# Mutating a minibinder against a DsrE family protein

The target was a DsrE family protein from the FCB group, possibly a single domain of it.

Target sequence: MAKIAVVIASDTLTIEAMAKVSNALVLVSEAAEQGDELKVIFEGAGTKWIGELEKPTNGLHEPYSKVKNSITGVCHHCAHAFGVANEVKQAGIAFLAEFNNHPSMRTLVQEGYEVILF

Starting binder sequence: NNIQDRPASPASRAFARQNIRHLIRVARKARPLPADMRRFSRAARAAQDAVDSGRATERELQQHLQYLQSLGDEILRKAKERQ

Structure prediction before any mutation:
Amino acid sequence: MAKIAVVIASDTLTIEAMAKVSNALVLVSEAAEQGDELKVIFEGAGTKWIGELEKPTNGLHEPYSKVKNSITGVCHHCAHAFGVANEVKQAGIAFLAEFNNHPSMRTLVQEGYEVILF
Amino acid sequence: NNIQDRPASPASRAFARQNIRHLIRVARKARPLPADMRRFSRAARAAQDAVDSGRATERELQQHLQYLQSLGDEILRKAKERQ
């Protein structure tokens, strides 16, 4: 049983970034299936993905929908800075604000999570 | 030096092709009005041609996908209004 923190920070602007997010969702699905201790966090420009993933026209909508309940939350500061806080609220996903309105990645490291950035 | 103006990598082209196929499937399932489907199909073919040329940049492929997605979103919005 592993301790995995999947952190999605890639922007929505490129096909390459979409491919990275696709791989992140594969890892989330695998970790959940194996019963791993799992955190899934969107931060930075990655917070823009919530609104995009909620659209059925997005190619990652289906894999996202399957793992949506594994999402720990979205960086509060970043979601507001990128203007996507309403999309996060409408998706029903929690905001994380543990340190200066950011999720505390240091706490995850201290707790023994392997933090993997996408 | 802008990474977006470089020729798209083989991986980016493969991923773009997968996304075009997804958008076609979603649009057809929504049973759009014929004119909307014709506009969508022209955009999808243009996007496929760009991918297949091997010369499109990352930016050009992204622009094709964004446009196609916007047409798909409109098709879904209209279909929801008909329910």

All structures and effects on binding were computed, and none was measured.

## 1. Leu76 to Phe

Mutating binder Leu76 to Phe gave a poorer predicted binder than the starting design, which remained the incumbent. Both side chains, on helix 3, lay against Pro56 and Thr57 in a target loop. Binder Val26 gained contact with Thr57, while binder Asp73 stopped packing on it and formed a salt bridge to target Lys55. The larger ring may have unsettled the fit around this loop.

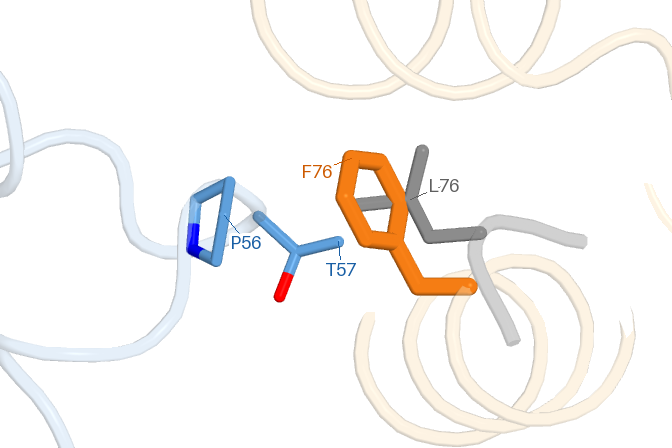
Binder Leu76 to Phe beside target Pro56 and Thr57, with the old side chain in gray, the new one in orange and target residues in blue. The close-ups each come from a single predicted structure, whose polar contacts are dashed; the text follows the consensus of the predictions, so the two can differ.

## 2. Ile3 to Ser

Binder Ile3 to Ser was favored by the calculation, and this variant became the incumbent. The position lay in the N-terminal loop, where neither residue kept a lasting contact with the target, so the contacts did not explain the gain.

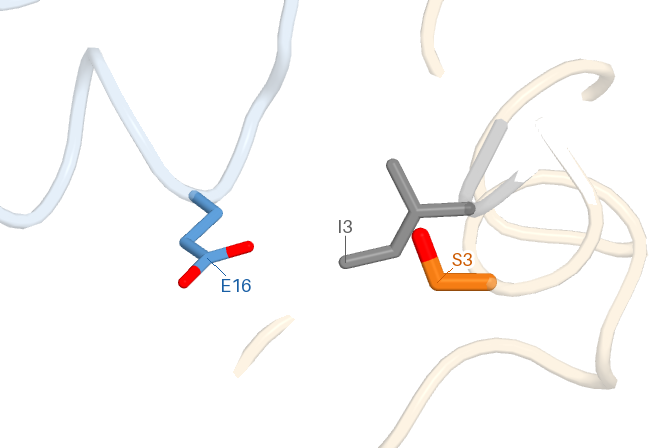
Binder Ile3 to Ser, shown with target Glu16.

## 3. Phe15 to Tyr and Asn19 to Ile

Together, Phe15 to Tyr and Asn19 to Ile in binder helix 1 were predicted to destabilize the complex greatly, and both were dropped. Phe15 had covered target Ile15, Met18, Ala19 and Ser22. Tyrosine hydrogen-bonded to Ser22 and still touched Ala19, but left Ile15 and Met18. Binder residue 19 met target Met18 in either form. The new polar bond may have been poor compensation for lost hydrophobic packing, although the effects of the mutations could not be separated.

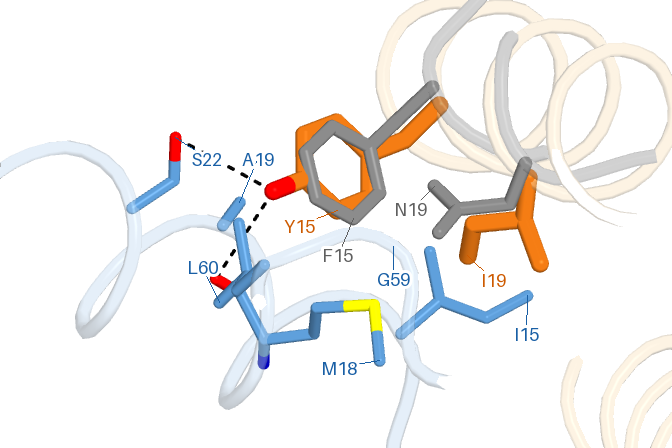
Binder Phe15 to Tyr and Asn19 to Ile, with target Ile15, Met18, Ala19, Ser22, Gly59 and Leu60.

## 4. Phe15 to Tyr and Leu61 to Glu

The variant combining binder Phe15 to Tyr with Leu61 to Glu was disfavored relative to the incumbent. This time tyrosine kept target Ile15 and Ala19 but lost Met18 and Ser22. On helix 3, Leu61 had rested against target Ile15, whereas glutamate found no stable partner. Binder Gln62 lost its contact with target Thr14 and its hydrogen bond to the Ile15 backbone, and binder Leu76 left target Thr57. Either mutation could have made the surface too polar for this hydrophobic patch.

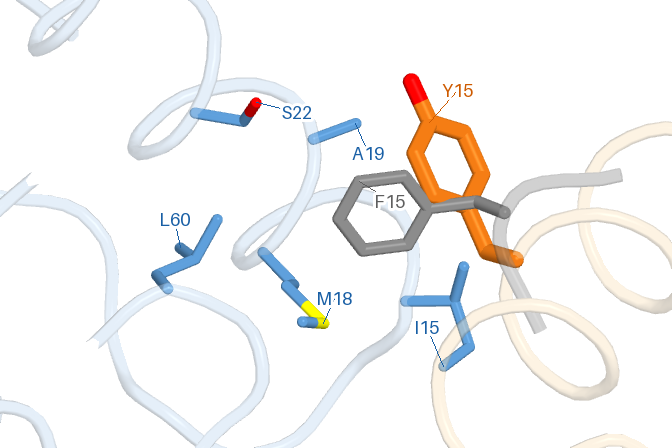
Binder Phe15 to Tyr, with target Ile15, Met18, Ala19, Ser22 and Leu60.

## 5. Gln62 to Phe

Gln62 to Phe, in binder helix 3, produced a better predicted binder and was carried forward with Ser3. Glutamine had touched target Leu13 and Thr14 and hydrogen-bonded to the backbone of Ile15. The ring gave up that bond but spread across target Leu13, Thr14, Ile15 and Met18, while binder Asn19 lost contact with Met18. Burying this largely nonpolar surface was probably worth more than the hydrogen bond.

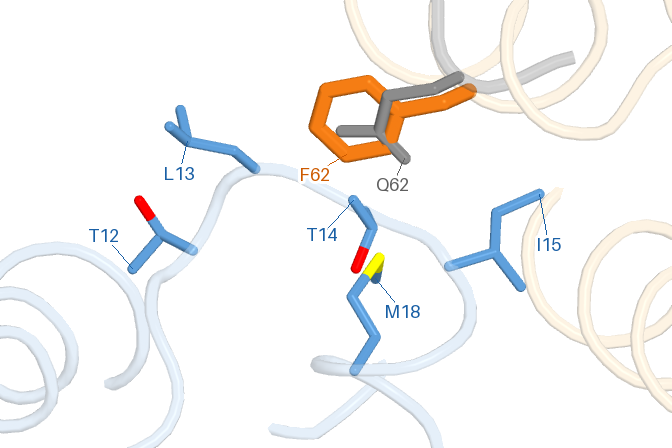
Binder Gln62 to Phe, with target Thr12, Leu13, Thr14, Ile15 and Met18.

## 6. Leu65 to Phe

The calculation disfavored binder Leu65 to Phe, and the incumbent stood. From helix 3, leucine had touched target Ile15, and phenylalanine reached Met18 as well. Binder Phe62 gained contact with target Thr12, but the salt bridge between binder Arg25 and target Glu62 disappeared. Another ring one turn from Phe62 may have shifted the binder, adding local packing at a cost elsewhere.

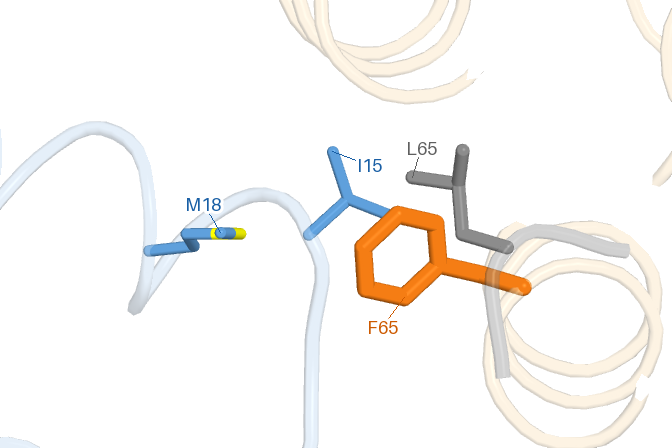
Binder Leu65 to Phe, with target Ile15 and Met18.

## 7. Asp73 to Arg

Binder Asp73 to Arg was predicted to destabilize the complex and was not kept. The helix 3 aspartate had both touched and hydrogen-bonded to target Thr57. Arginine lay against Thr57 and Lys55 without that bond, bringing its positive charge close to the lysine's. Thr57 also lost its hydrogen bond with binder Gln69 and its contact with binder Leu76. Repulsion and a disrupted polar network were plausible causes.

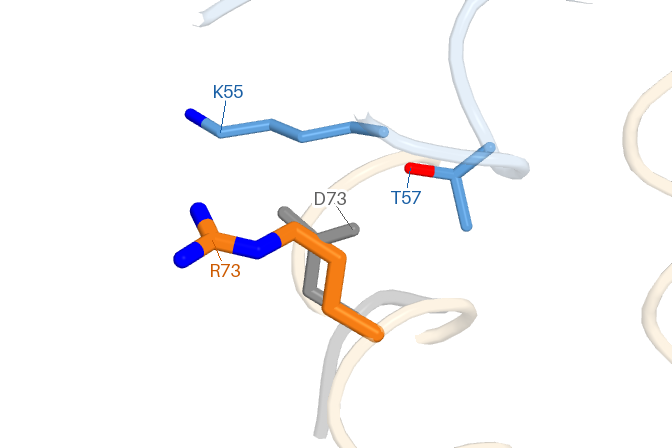
Binder Asp73 to Arg, with target Lys55 and Thr57.

## 8. Leu65 to Ile

With binder Leu65 to Ile, predicted binding was about unchanged, so the incumbent kept leucine. Either isomer packed against target Ile15, suggesting that a medium-sized aliphatic side chain sufficed. Target Thr57 lost its hydrogen bond with binder Gln69 and its contact with binder Leu76, so those losses did not always bring a net penalty.

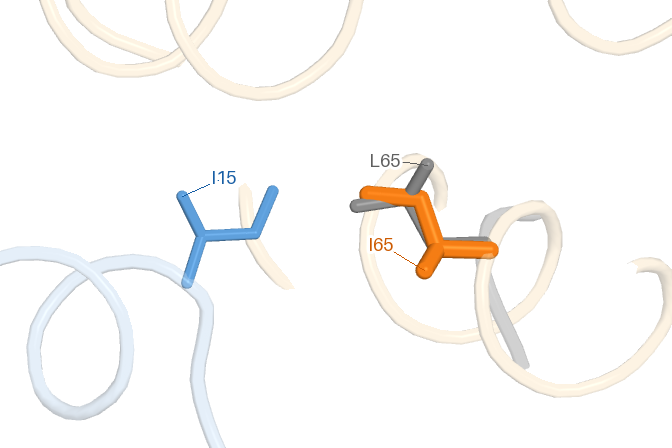
Binder Leu65 to Ile, with target Ile15.

## 9. Arg31 to Gly

Binder Arg31 to Gly was neither favored nor disfavored to any clear degree, and it was not adopted. This loop position made no persistent contact with the target before or after, consistent with a side chain that contributed little to the interface.

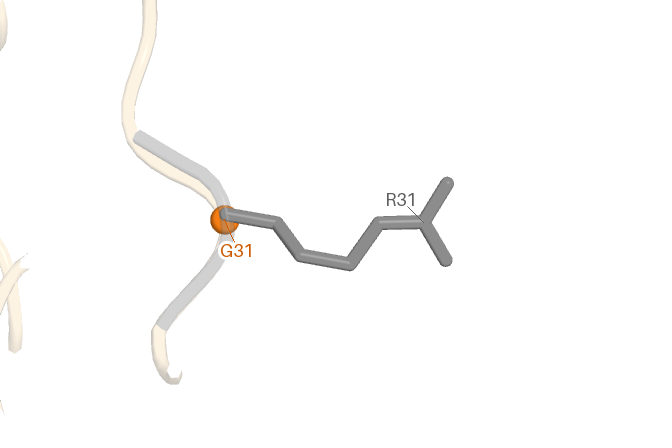
Binder Arg31 to Gly, with no target residue near enough to be drawn.

## 10. Leu23 to His and Asp73 to Trp

Pairing binder Leu23 to His with Asp73 to Trp gave a far poorer predicted binder, and neither mutation was retained. In the incumbent, Leu23 from helix 1 and Asp73 from helix 3 converged on target Thr57, with the aspartate supplying a hydrogen bond. The variant could not be placed reliably on the target, leaving its contacts unknown. Added polarity at 23, added bulk at 73, or both may have spoiled the site that held the threonine.

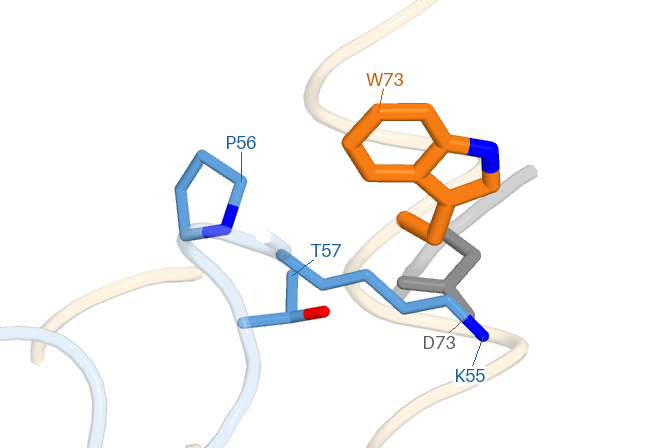
Binder Asp73 to Trp, with target Lys55, Pro56 and Thr57.

## 11. Leu61 to Phe

Changing binder Leu61 to Phe was disfavored by the calculation, leaving the incumbent in place. The ring touched target Ile15 as leucine had, but neighboring binder Phe62 lost its own contact with that residue. The adjacent rings may have competed for the same small hydrophobic surface.

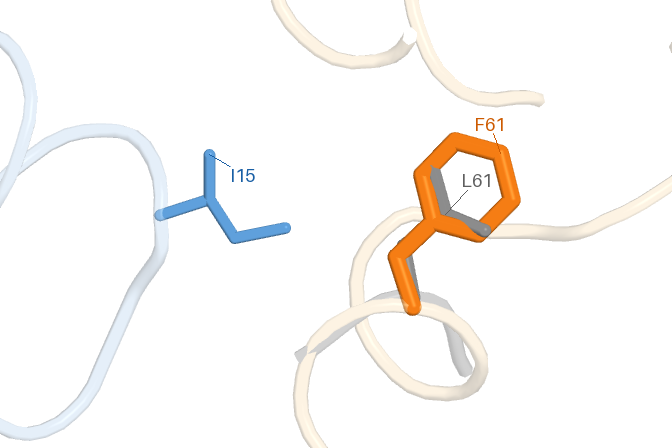
Binder Leu61 to Phe, with target Ile15.

## 12. Glu58 to Asp

Glu58 to Asp, in binder helix 3, made a poorer predicted binder and was set aside. Glutamate had only grazed target Ile15. Aspartate packed against target Thr14 and Ile15 and hydrogen-bonded to the backbone of Ile15 and Glu16, with its negative charge near the Glu16 side chain. Repulsion or the cost of removing water from the shorter carboxylate might have offset those bonds, but the contacts gave no clear explanation.

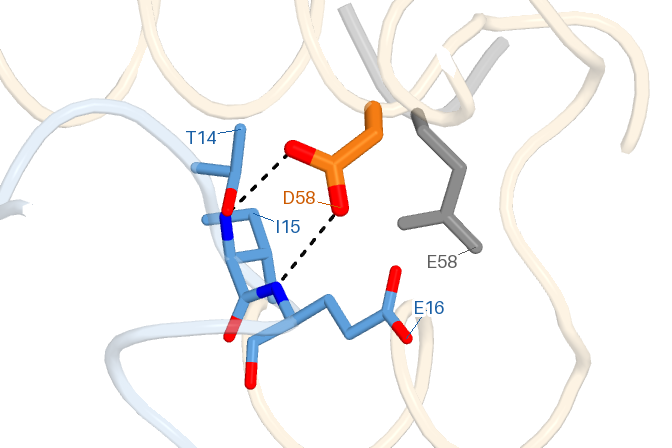
Binder Glu58 to Asp, with target Thr14, Ile15 and Glu16.

## 13. Asp73 to Asn

Binder Asp73 to Asn left the predicted stability of the complex about the same, and aspartate stayed. The amide preserved both the packing and the hydrogen bond with target Thr57. Taken with the arginine variant, this suggested that a compact hydrogen-bonding group mattered more here than a negative charge.

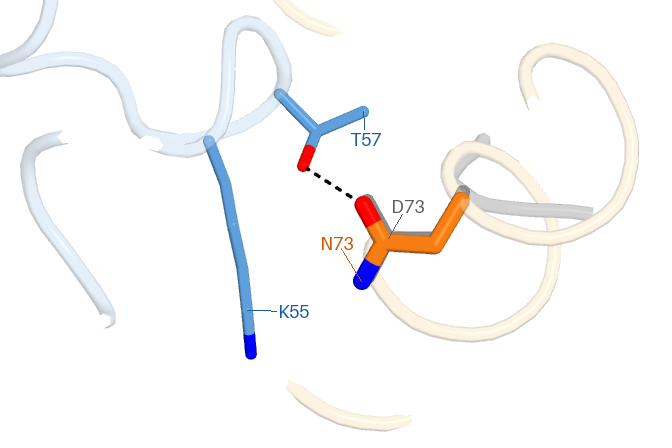
Binder Asp73 to Asn, with target Lys55 and Thr57.

## 14. Gly72 to Ile

The calculation strongly disfavored binder Gly72 to Ile, and the incumbent was retained. The helix 3 glycine had made only marginal contact with target Thr57, and no trustworthy bound arrangement emerged for the variant. Glycine's lack of a side chain probably left room for the target loop, which a branched residue would have obstructed.

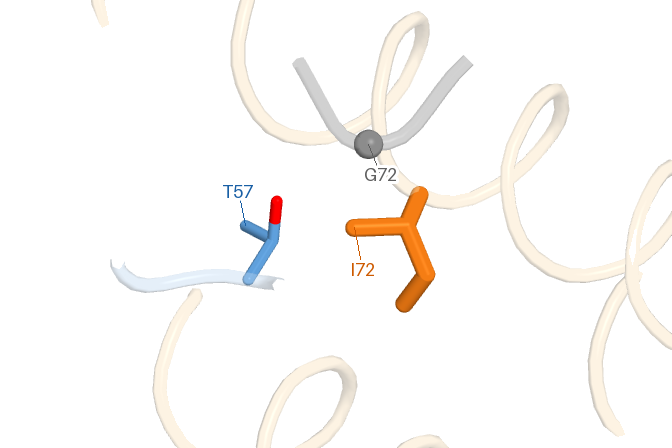
Binder Gly72 to Ile, with target Thr57.

## 15. Arg21 to Glu and His22 to Arg

Arg21 to Glu with His22 to Arg, both in binder helix 1, was predicted to destabilize the complex, and the pair was discarded. Residue 21 had no lasting target contact in either form. Like histidine, Arg22 hydrogen-bonded to the backbone of target Pro56 and Asn58 and lay against Gly59. It added a salt bridge to target Glu62, but binder Arg25 lost its own bridge to that residue, and binder Gln69 lost its bond to target Thr57. The new bridge may merely have replaced the old one, and an effect of the charge reversal at 21 could not be excluded.

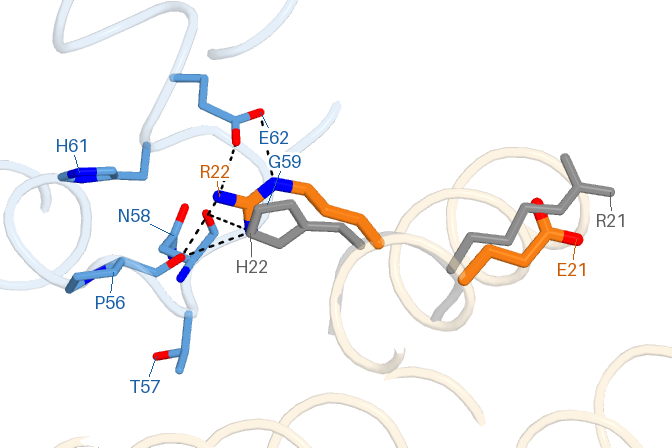
Binder Arg21 to Glu and His22 to Arg, with target Pro56, Thr57, Asn58, Gly59, His61 and Glu62.

## 16. Phe62 to Asn

Binder Phe62 to Asn yielded a much poorer predicted binder, so phenylalanine remained. Asparagine touched target Thr14 and Ile15 and hydrogen-bonded to the Ile15 backbone, but lacked the ring's contacts with Leu13 and Met18. Binder Asn19 regained contact with Met18. As with the original glutamine, a backbone hydrogen bond appeared to be no substitute for broad nonpolar coverage.

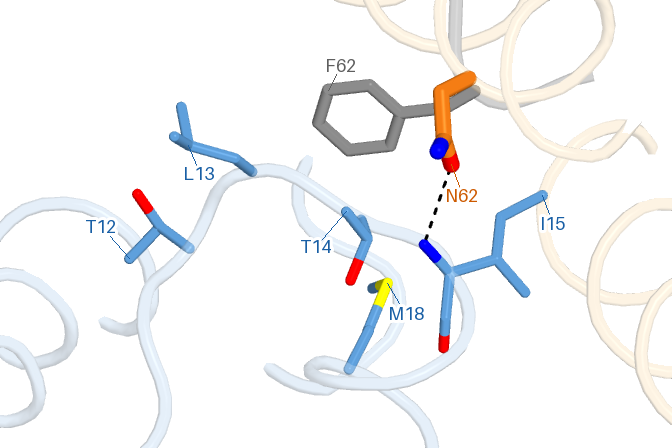
Binder Phe62 to Asn, with target Thr12, Leu13, Thr14, Ile15 and Met18.

## 17. Phe15 to Met and Ala16 to Met

Together, Phe15 to Met and Ala16 to Met in binder helix 1 were predicted to stabilize the complex, and the variant became the incumbent. Met15 kept the contacts that phenylalanine had by then, with target Ile15, Met18, Ala19 and Leu60. Met16 reached target Ile15, where alanine had made no regular contact. Binder Ser12 also settled against Ile15 and hydrogen-bonded to the backbone of target Glu16, and binder His22 gained contact with target Thr57. The flexible methionines may have fitted more closely around the hydrophobic patch, though neither was tested alone.

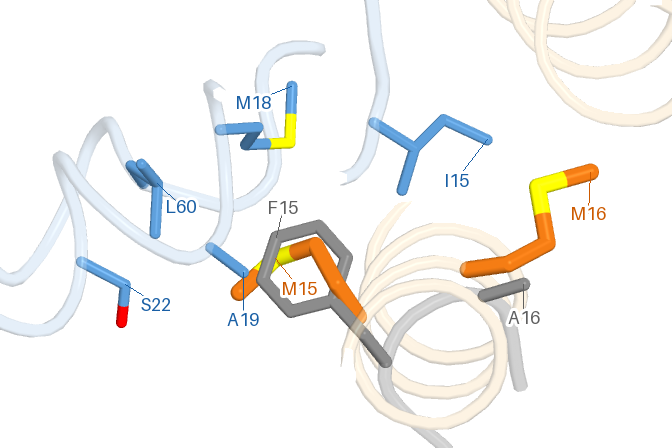
Binder Phe15 to Met and Ala16 to Met, with target Ile15, Met18, Ala19, Ser22 and Leu60.

## 18. Val26 to Ser

Binder Val26 to Ser was disfavored by the calculation and was not carried forward. The helix 1 valine had brushed target Pro56 and Thr57, while serine brushed only Pro56. Binder Arg25 lost its salt bridge to target Glu62, and binder Gln69 lost both its packing and its hydrogen bond with Thr57. Despite its light contact, valine may have helped seat the target loop.

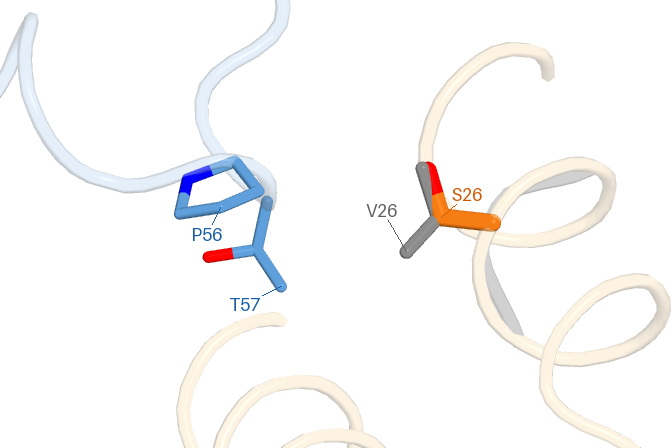
Binder Val26 to Ser, with target Pro56 and Thr57.

## The final design

The best design overall was variant 17, which carried Ile3 to Ser, Phe15 to Met, Ala16 to Met and Gln62 to Phe. It was a far better predicted binder than the starting design, and its interface was modelled with confidence.

Final binder sequence: NNSQDRPASPASRAMMRQNIRHLIRVARKARPLPADMRRFSRAARAAQDAVDSGRATERELFQHLQYLQSLGDEILRKAKERQ

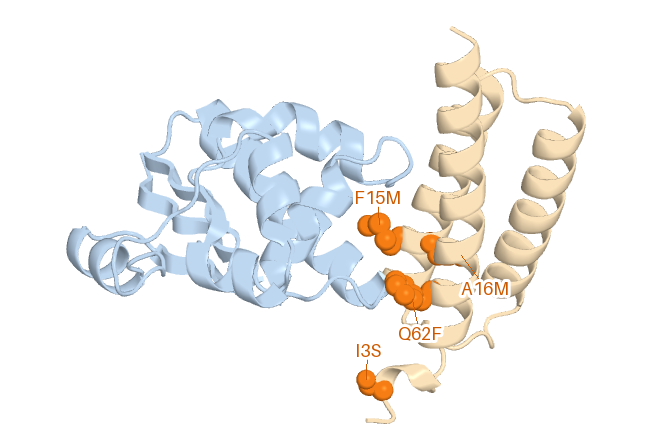
The whole final complex, with the target in pale blue, the binder in pale orange and the side chains that differ from the start as orange spheres.

## What this target wants from a binder

The predictions favored nonpolar coverage of the patch around target Ile15 and Met18. On the binder, that meant phenylalanine at 62, the methionine pair at 15 and 16, leucine at 61, and leucine or isoleucine at 65. At the edge of the patch, binder Gln4 touched target Thr14, and binder Ser12 and Glu58 hydrogen-bonded to the target backbone. In the final model, Glu58 made the same contacts as the disfavored aspartate, including the approach to target Glu16, so that charge pairing alone did not rule a design out.

Around target Pro56 and Thr57, the predictions favored preserving a close, partly polar fit. Binder Asn19 and His22 hydrogen-bonded to the loop's backbone, while Gln69 and a compact Asp or Asn at 73 bonded to Thr57. Binder Leu23, Val26 and Leu76 provided nonpolar surroundings, Gly72 apparently provided room, and Arg25 paired with target Glu62.

The calculation disfavored phenylalanine at binder positions 61, 65 and 76, an amide at 62, aspartate at 58, serine at 26, isoleucine at 72, and arginine at 73 near target Lys55. Tyrosine at 15 was also disfavored, though only tested alongside other mutations. Several of these variants gained a hydrogen bond, a salt bridge or extra packing, so a new contact was a poor guide to predicted binding unless weighed against what it displaced.